# A minibinder for YbeY, mutation by mutation

The target was endoribonuclease YbeY from Desulfitibacter.

Target sequence: MEAYVNNQQDKITVEQSLIIVLEDVIKFVLNKETIKDYEIGVTLVDDTYIQELNSKYRGKEMPTDVLSFPLTDEDELDGDTFVVGDVVISLETAERQSSEYGHSLLRETVYLLIHGIYHILGYTHDDVEKKKAMRAKEEDILKHFNVLR

Starting binder: MDLDDILFLLERFVRPSPTFRKRREELLKELRQAENPEERIAVLKEYRKRNKENFRALKRLIKLAKGKLRIYSSDDDDDDDRRRRRRR

Co-folded model of the target and the binder:
């Protein structure tokens, strides 16, 4: 079981405490979902970097706040599969959104990571009930980490 | 997915291994020589067998080359999700 966080940008100052919190969030979420066998990476990038990914992967030539890549094989979709994925977060977009939303960069980055993890786990917005369940899980985790709004 | 897309993603997300730099150069050469998506997938799979330190990145590229990579962005969120994130 492995989770790691990489900083690949220099536009926003990244304190080691942010890295530690993000690692703890990954572990907490996956433990809460009773997932024992996983490998998930998180890459912190700038707007230029994520815009290139968004363009290449989704055909949109603009930054976004998060890109999530569920990498678990389709023939392993039952509850015993090895969960593999990547979450890529633009700290520049996260900082702008945190200012716009009226809360800390820490809270915004944690939210984007939780949101990205749940999409790796197969949660979608296609179903009203699944959407409500995902929102409730996200709010519980944010409350656990006592992240300021 | 064409060769340029694979090379772009390889450069950005598959870290060079200090121990195996020559293998990476051979990978790039083989990818450029491949003539179709199936050959490129085969090259990536063979390289993945020998490069455990980049397992996730190579799995991502292989799924992308197969057209099986699902990608989520918050741009897919509806307005209710965005409103819940705002300070009250």
């Amino acid at each position: 079981m492995e989770a790691y966080v990489n900083n690949q940008q220099d536009k926003i100052t990244v304190e080691q405490s942010l890295i530690i919190v993000l690692e703890d969030v990954i572990k907490f979420v996956l433990n809460k979902e009773t997932i024992k066998d996983y490998e998930i990476g998180v890459t912190l990038v700038d707007d230029t970097y994520i815009q290139e990914l968004n363009s290449k992967y989704r055909g949109k030539e603009m930054p976004t706040d998060v890109l999530s890549f569920p990498l678990t094989d389709e023939d392993e979709l039952d509850g015993d599969t090895f969960v593999v994925g990547d979450v890529v977060i633009s700290l520049e977009t996260a900082e702008r959104q945190s200012s716009e939303y009226g809360h800390s960069l820490l809270r915004e980055t944690v939210y984007l990571l939780i949101h990205g993890i749940y999409h790796i786990l197969g949660y979608t917005h296609d179903d009203v009930e699944k959407k409500k369940a995902m929102r409730a899980k996200e709010e519980d985790i944010l409350k656990h980490f006592n992240v300021l709004r | 997915m064409d060769l340029d897309d694979i090379l772009f993603l390889l450069e950005r997300f598959v870290r060079p291994s200090p121990t195996f730099r020559k293998r990476r150069e051979e990978l790039l050469k083989e990818l450029r020589q491949a003539e179709n998506p199936e050959e490129r997938i085969a090259v990536l799979k063979e390289y993945r067998k020998r490069n455990k330190e980049n397992f996730r990145a190579l799995k991502r590229l292989i799924k992308l080359a197969k057209g099986k990579l699902r990608i989520y962005s918050s741009d897919d969120d509806d307005d209710d999700d965005r409103r819940r994130r705002r300070r009250r």

All structures and effects on binding described here were predicted by a model, and none was measured in a laboratory.

## Helix 5 and the loop before it

The first design carried R84Y. In the binder's helix 5, R84 formed a salt bridge with target E139 but lay against the like-charged target R135. The predicted effect was positive, and this design became the running best. The tyrosine packed against both residues, hydrogen bonding to E139 and the backbone of R135. Relief of charge repulsion may have helped, at least in this starting context.

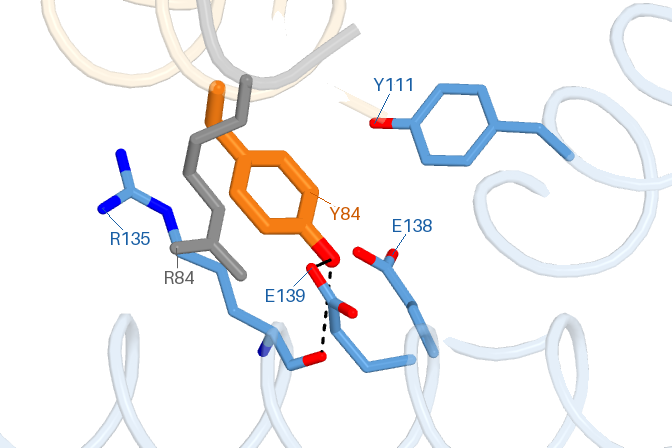
R84Y with target Y111, R135, E138 and E139, showing the old side chain in gray, the new in orange and the target's residues in blue. The close-ups each come from a single predicted structure, whose polar contacts are dashed; the text goes by what most predictions agree on, which may be fewer bonds.

R87H changed a nearby arginine that had no lasting contact with the target in the running best. The modelled interaction got weaker, and the mutation was dropped. Histidine found no partner either. Binder F55 and R56 lost their packing on target V84, but nothing at the mutated site explained the result.

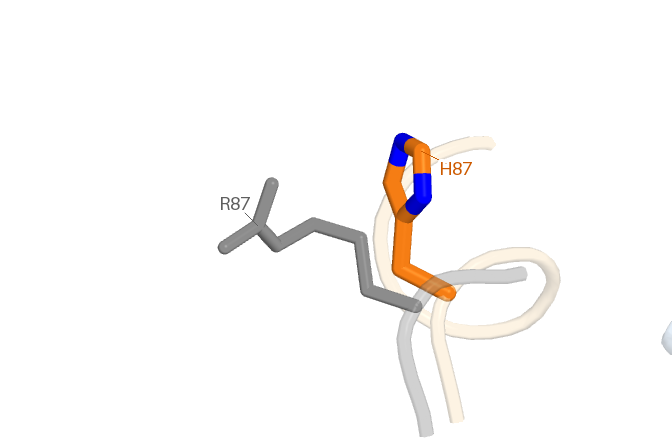
R87H, with no target residue near enough to draw.

R85E reversed the charge of an arginine that bridged to target D65 and E108 and rested on target Y111. The predicted effect was negative, so R85 stayed. Glutamate still reached Y111, but it lost both salt bridges and sat near target E138. This acidic patch probably disfavors another negative charge.

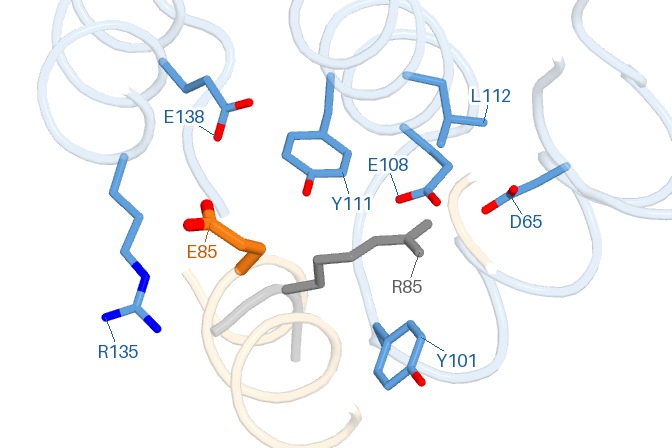
R85E among target D65, E108, Y111 and E138.

I71V shortened a loop residue nestled against target Y57, R58 and F69. The modelled interaction weakened, and isoleucine was retained. Valine kept those partners and added target L67, leaving no clear local cause, though binder contacts with target V84 and E76 disappeared elsewhere.

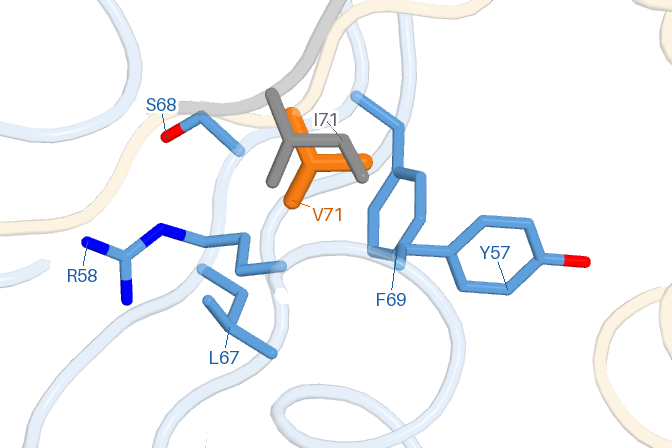
I71V beside target Y57, R58, L67 and F69.

## Helices 4 and 1

K59N+D77N removed two charges. Binder K59, in helix 4, lay on target L71 and paired with target D73 and E76, while binder D77, in the loop, hydrogen bonded to target H115. Together they had a negative predicted effect, and neither was kept. N59 bonded to the backbone of L71, and N77 to target H115 and H125. The lost salt bridges were a plausible cost, but neither mutation was tested alone.

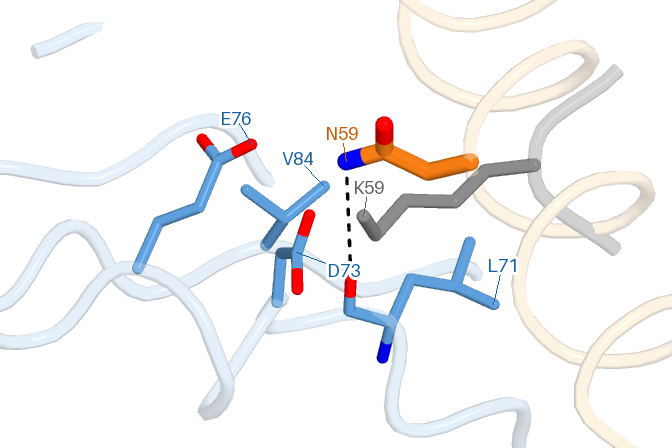
K59N with target L71, D73, E76 and V84.

R60H replaced a helix 4 arginine that packed against target Y57, F69 and L71, with a hydrogen bond to Y57 and a salt bridge to target D86. The modelled interaction became much stronger, and the mutation was carried forward. Histidine kept the F69 and L71 packing and hydrogen bonded to D86. Helix 1 also changed partners: binder D5 and F8 gained contacts with Y57, while binder F13 left target Y49 and L53. The compact ring may have suited this partly hydrophobic site while freeing Y57 for helix 1.

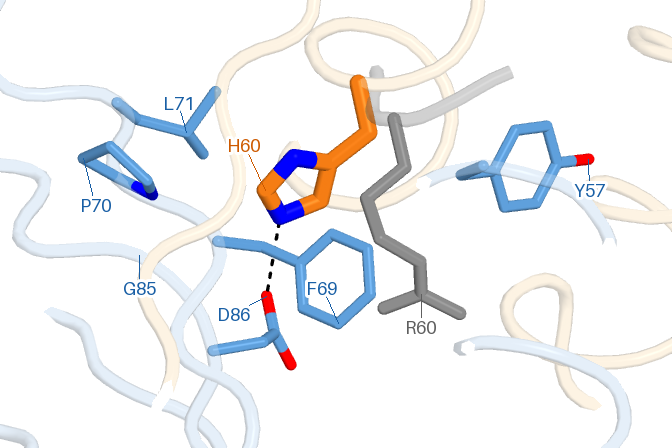
R60H among target Y57, F69, L71 and D86.

R12A+L58Y altered both helices. Binder R12 lay against target Y49 and L53 and formed a salt bridge with target E52, whereas binder L58 had no consistent target contact. The predicted effect was positive, and both mutations joined the running best. A12 stayed on Y49, with backbone hydrogen bonds now reaching target Q8 and T43 as well as Y49. Binder E11 also bonded to Q8, and Y58 found no regular partner. A smaller residue may have let helix 1 settle closer, although the credit could not be divided between the mutations.

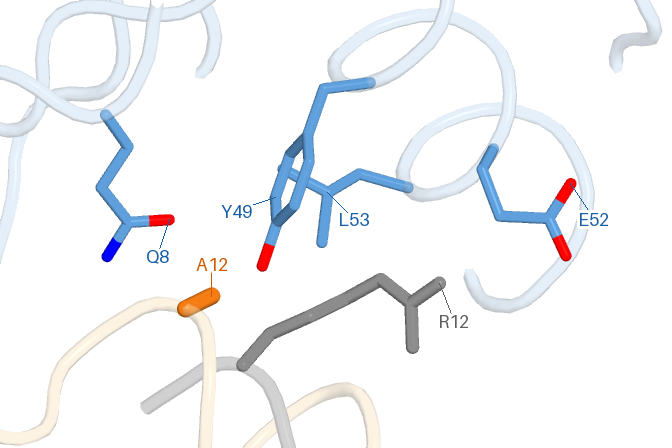
R12A with target Q8, Y49, E52 and L53.

## The C-terminal end, helix 4 and the intervening loop

R86Y put an aromatic ring in place of an arginine that leaned on target Y101. The modelled interaction was essentially unchanged, and the running best stood. Tyrosine leaned on the same residue, suggesting that this contact did not need a charge.

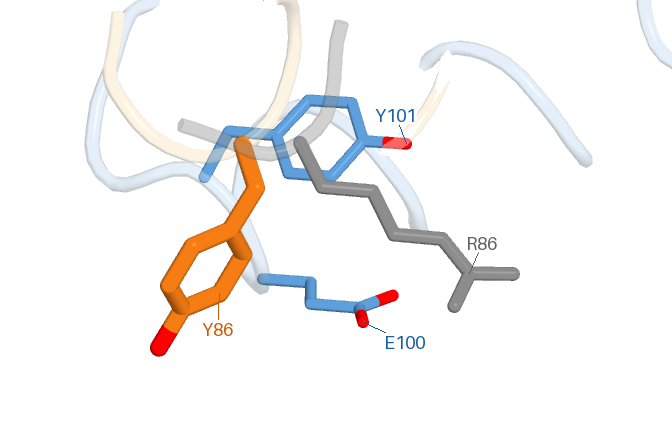
R86Y beside target E100 and Y101.

K59R exchanged a lysine that by now touched target L71 and paired with target D78. The predicted effect was neutral, so lysine stayed. Arginine lost that salt bridge but bonded to the L71 backbone and packed against target L71, E74 and V83, perhaps an even trade.

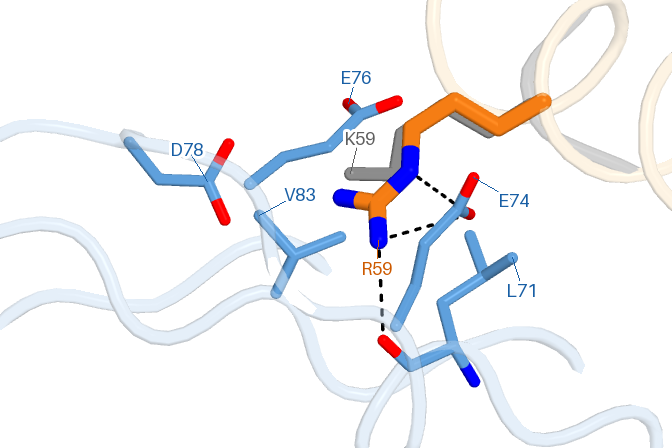
K59R with target L71, E74, D78 and V83.

R88Q changed the binder's terminal residue, which only grazed target Y101 and H103. It made little predicted difference and was not adopted. Glutamine gained a backbone hydrogen bond to target R107, but a bond at a probably mobile chain end may be worth little.

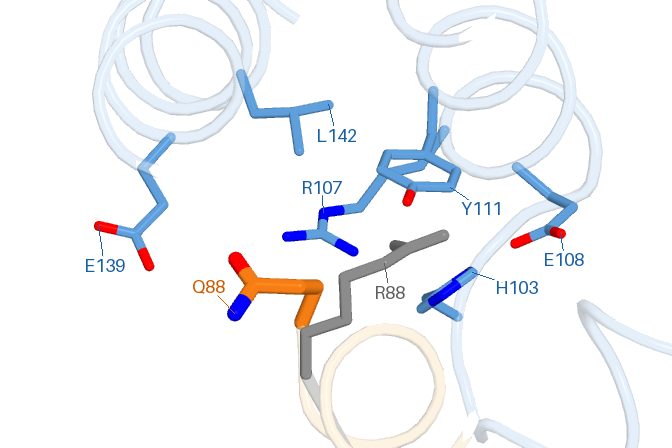
R88Q near target H103, R107, E108 and Y111.

R87H was then tried on the updated running best, where R87 still lacked a stable target partner. This time the modelled interaction held level, and R87 remained. Histidine again made no lasting contact, so its earlier cost seemed to depend on the rest of the design.

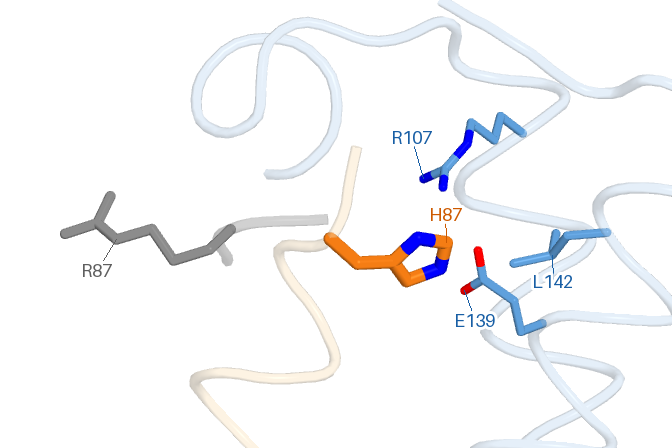
R87H with target R107, E139 and L142.

I71V also returned, with the isoleucine now lying against target Y57, R58, L67 and F69. The predicted effect was negligible, and the mutation was set aside. Valine lost Y57 but held the others, which was apparently enough in this context.

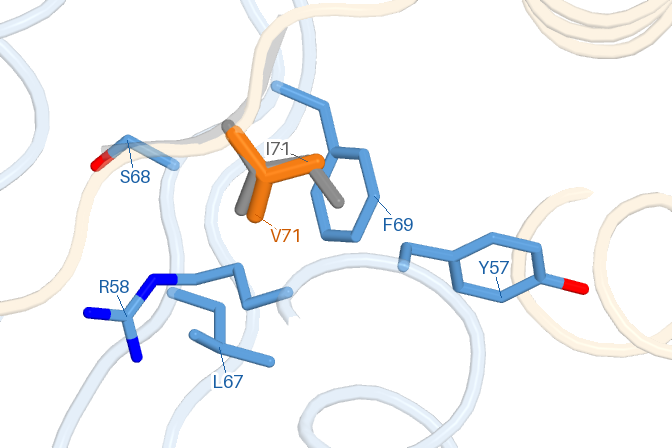
I71V among target Y57, R58, L67 and F69.

K59R+R86Y combined mutations of the lysine contacting target L71 and D78 and the arginine resting on target Y101. The modelled interaction got neither stronger nor weaker, and the pair was not kept. R59 repeated its earlier contacts and Y86 reached target H103 as well as Y101, while binder R85 lost its bridge to target D65. Two individually neutral changes showed no sign of cooperating.

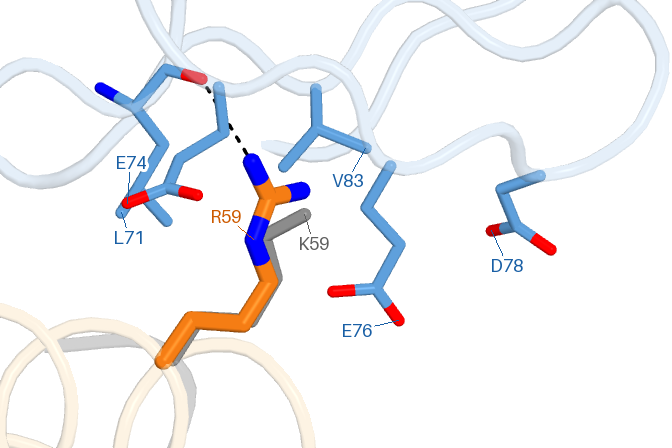
K59R beside target L71, E74, D78 and V83.

## Helix 1 against the target's strands

F13Y added a hydroxyl to a ring that packed against target F69, D86 and V88. The predicted effect was strongly negative, and phenylalanine stayed. Tyrosine kept those neighbors, added target L53 and made a backbone hydrogen bond to target T43. However, binder L9 lost its backbone bond to target Y57, as did binder E11 and A12 to target Q8. Making room for the hydroxyl probably disturbed the seating of helix 1, so a residue could gain contacts at its neighbors' expense.

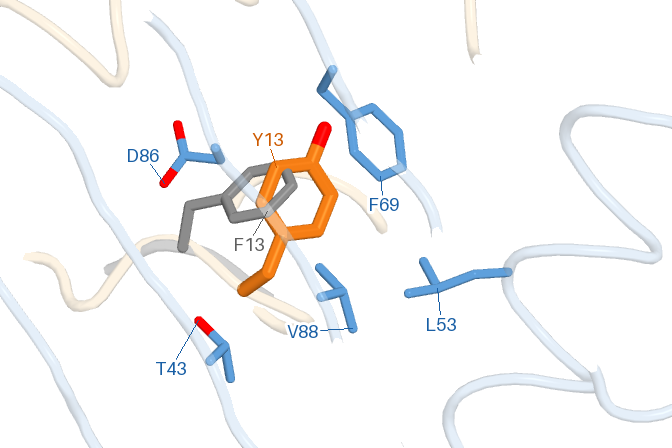
F13Y among target T43, L53, F69, D86 and V88.

## Arginine sites in helix 5 and the loop

R86D reversed the charge of the residue lying on target Y101. The modelled interaction stayed about the same, leaving the running best in place. Aspartate touched Y101 just as arginine and tyrosine had, which suggested a tolerant position.

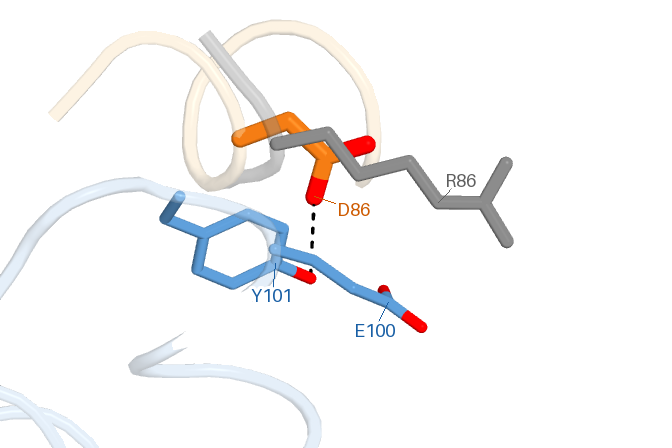
R86D beside target E100 and Y101.

Y84R restored the original residue in place of the tyrosine that packed against target R135 and E139 and hydrogen bonded to the latter. No appreciable predicted effect followed, and Y84 was retained. Arginine regained both its salt bridge with E139 and its closeness to the positive R135. Tyrosine's early advantage apparently mattered less once other parts of the interface had changed.

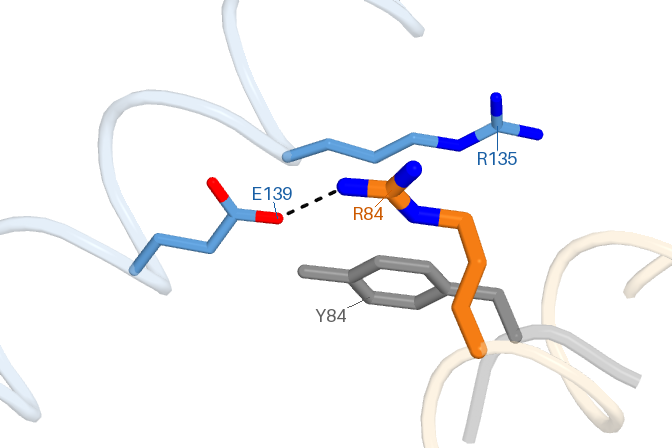
Y84R with target R135 and E139.

R70Q altered a loop arginine that only brushed target S68, F69, P70 and D73. The predicted effect was neutral, and R70 stayed. Glutamine settled against P70, probably exchanging one marginal interaction for another.

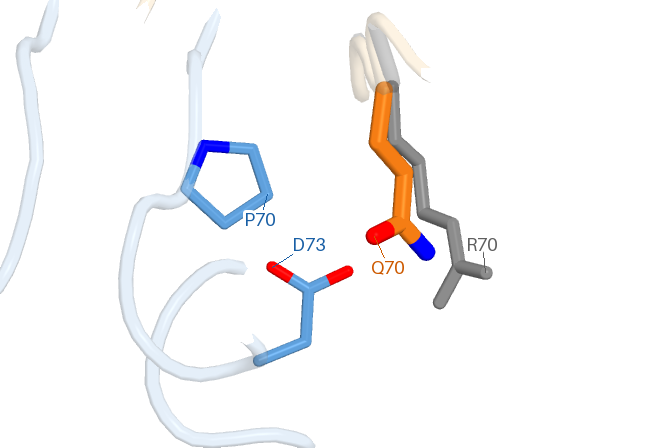
R70Q near target P70 and D73.

Y84R+R86Y replaced the tyrosine on target R135 and E139 together with the arginine on target Y101. The modelled interaction was much as before, and neither mutation was adopted. R84 had no persistent contact, Y86 only skimmed Y101, and binder D80 and D81 lost contacts with R135. That such losses were tolerated suggested that these helix 5 contacts contributed little here.

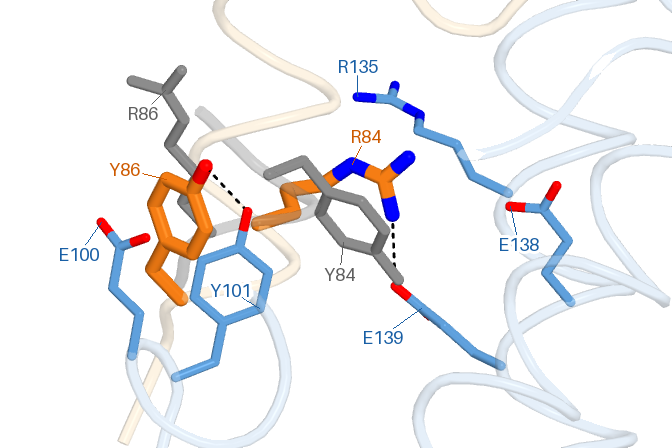
Y84R+R86Y with target E100, Y101, R135, E138 and E139.

## The interface as a whole

The best design overall carried R12A+L58Y+R60H+R84Y. Its modelled interaction was much stronger than that of the starting binder, and its interface was predicted with confidence.

Final binder: MDLDDILFLLEAFVRPSPTFRKRREELLKELRQAENPEERIAVLKEYRKRNKENFRAYKHLIKLAKGKLRIYSSDDDDDDDRRYRRRR

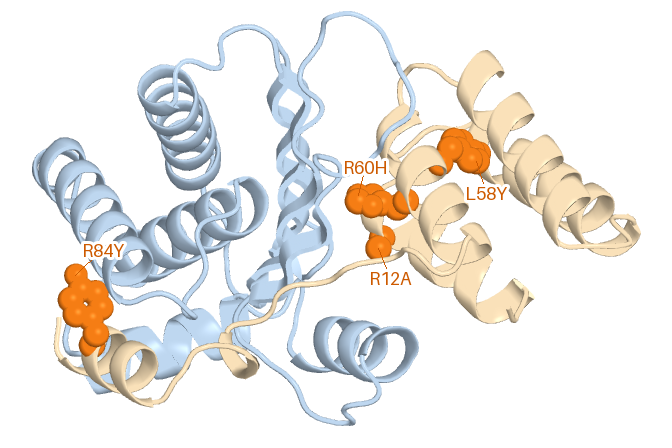
The final complex, with the target in pale blue, the binder in pale orange and the side chains that differ from the start as orange spheres.

The predictions favor a binder whose helices 1 and 4 fit closely around target Y49, Y57, F69, L71 and D86. The clearest preferences are for histidine over arginine at binder position 60, combining compact packing with a hydrogen bond, and for phenylalanine at 13. Alanine at 12 is favored together with tyrosine at 58, though their separate effects are unknown.

Elsewhere on the binder, the predictions favor arginine at 85, facing the target's acidic patch. Position 59 accepts lysine or arginine. Isoleucine at 71, tyrosine at 84 and arginine at 87 are the safer choices, each having mattered in an earlier context but not a later one. Positions 70, 86 and 88 tolerated the replacements tried.

The changes to avoid, by these predictions, are a hydroxyl on the ring at 13, a negative charge at 85, and asparagines at 59 and 77 together.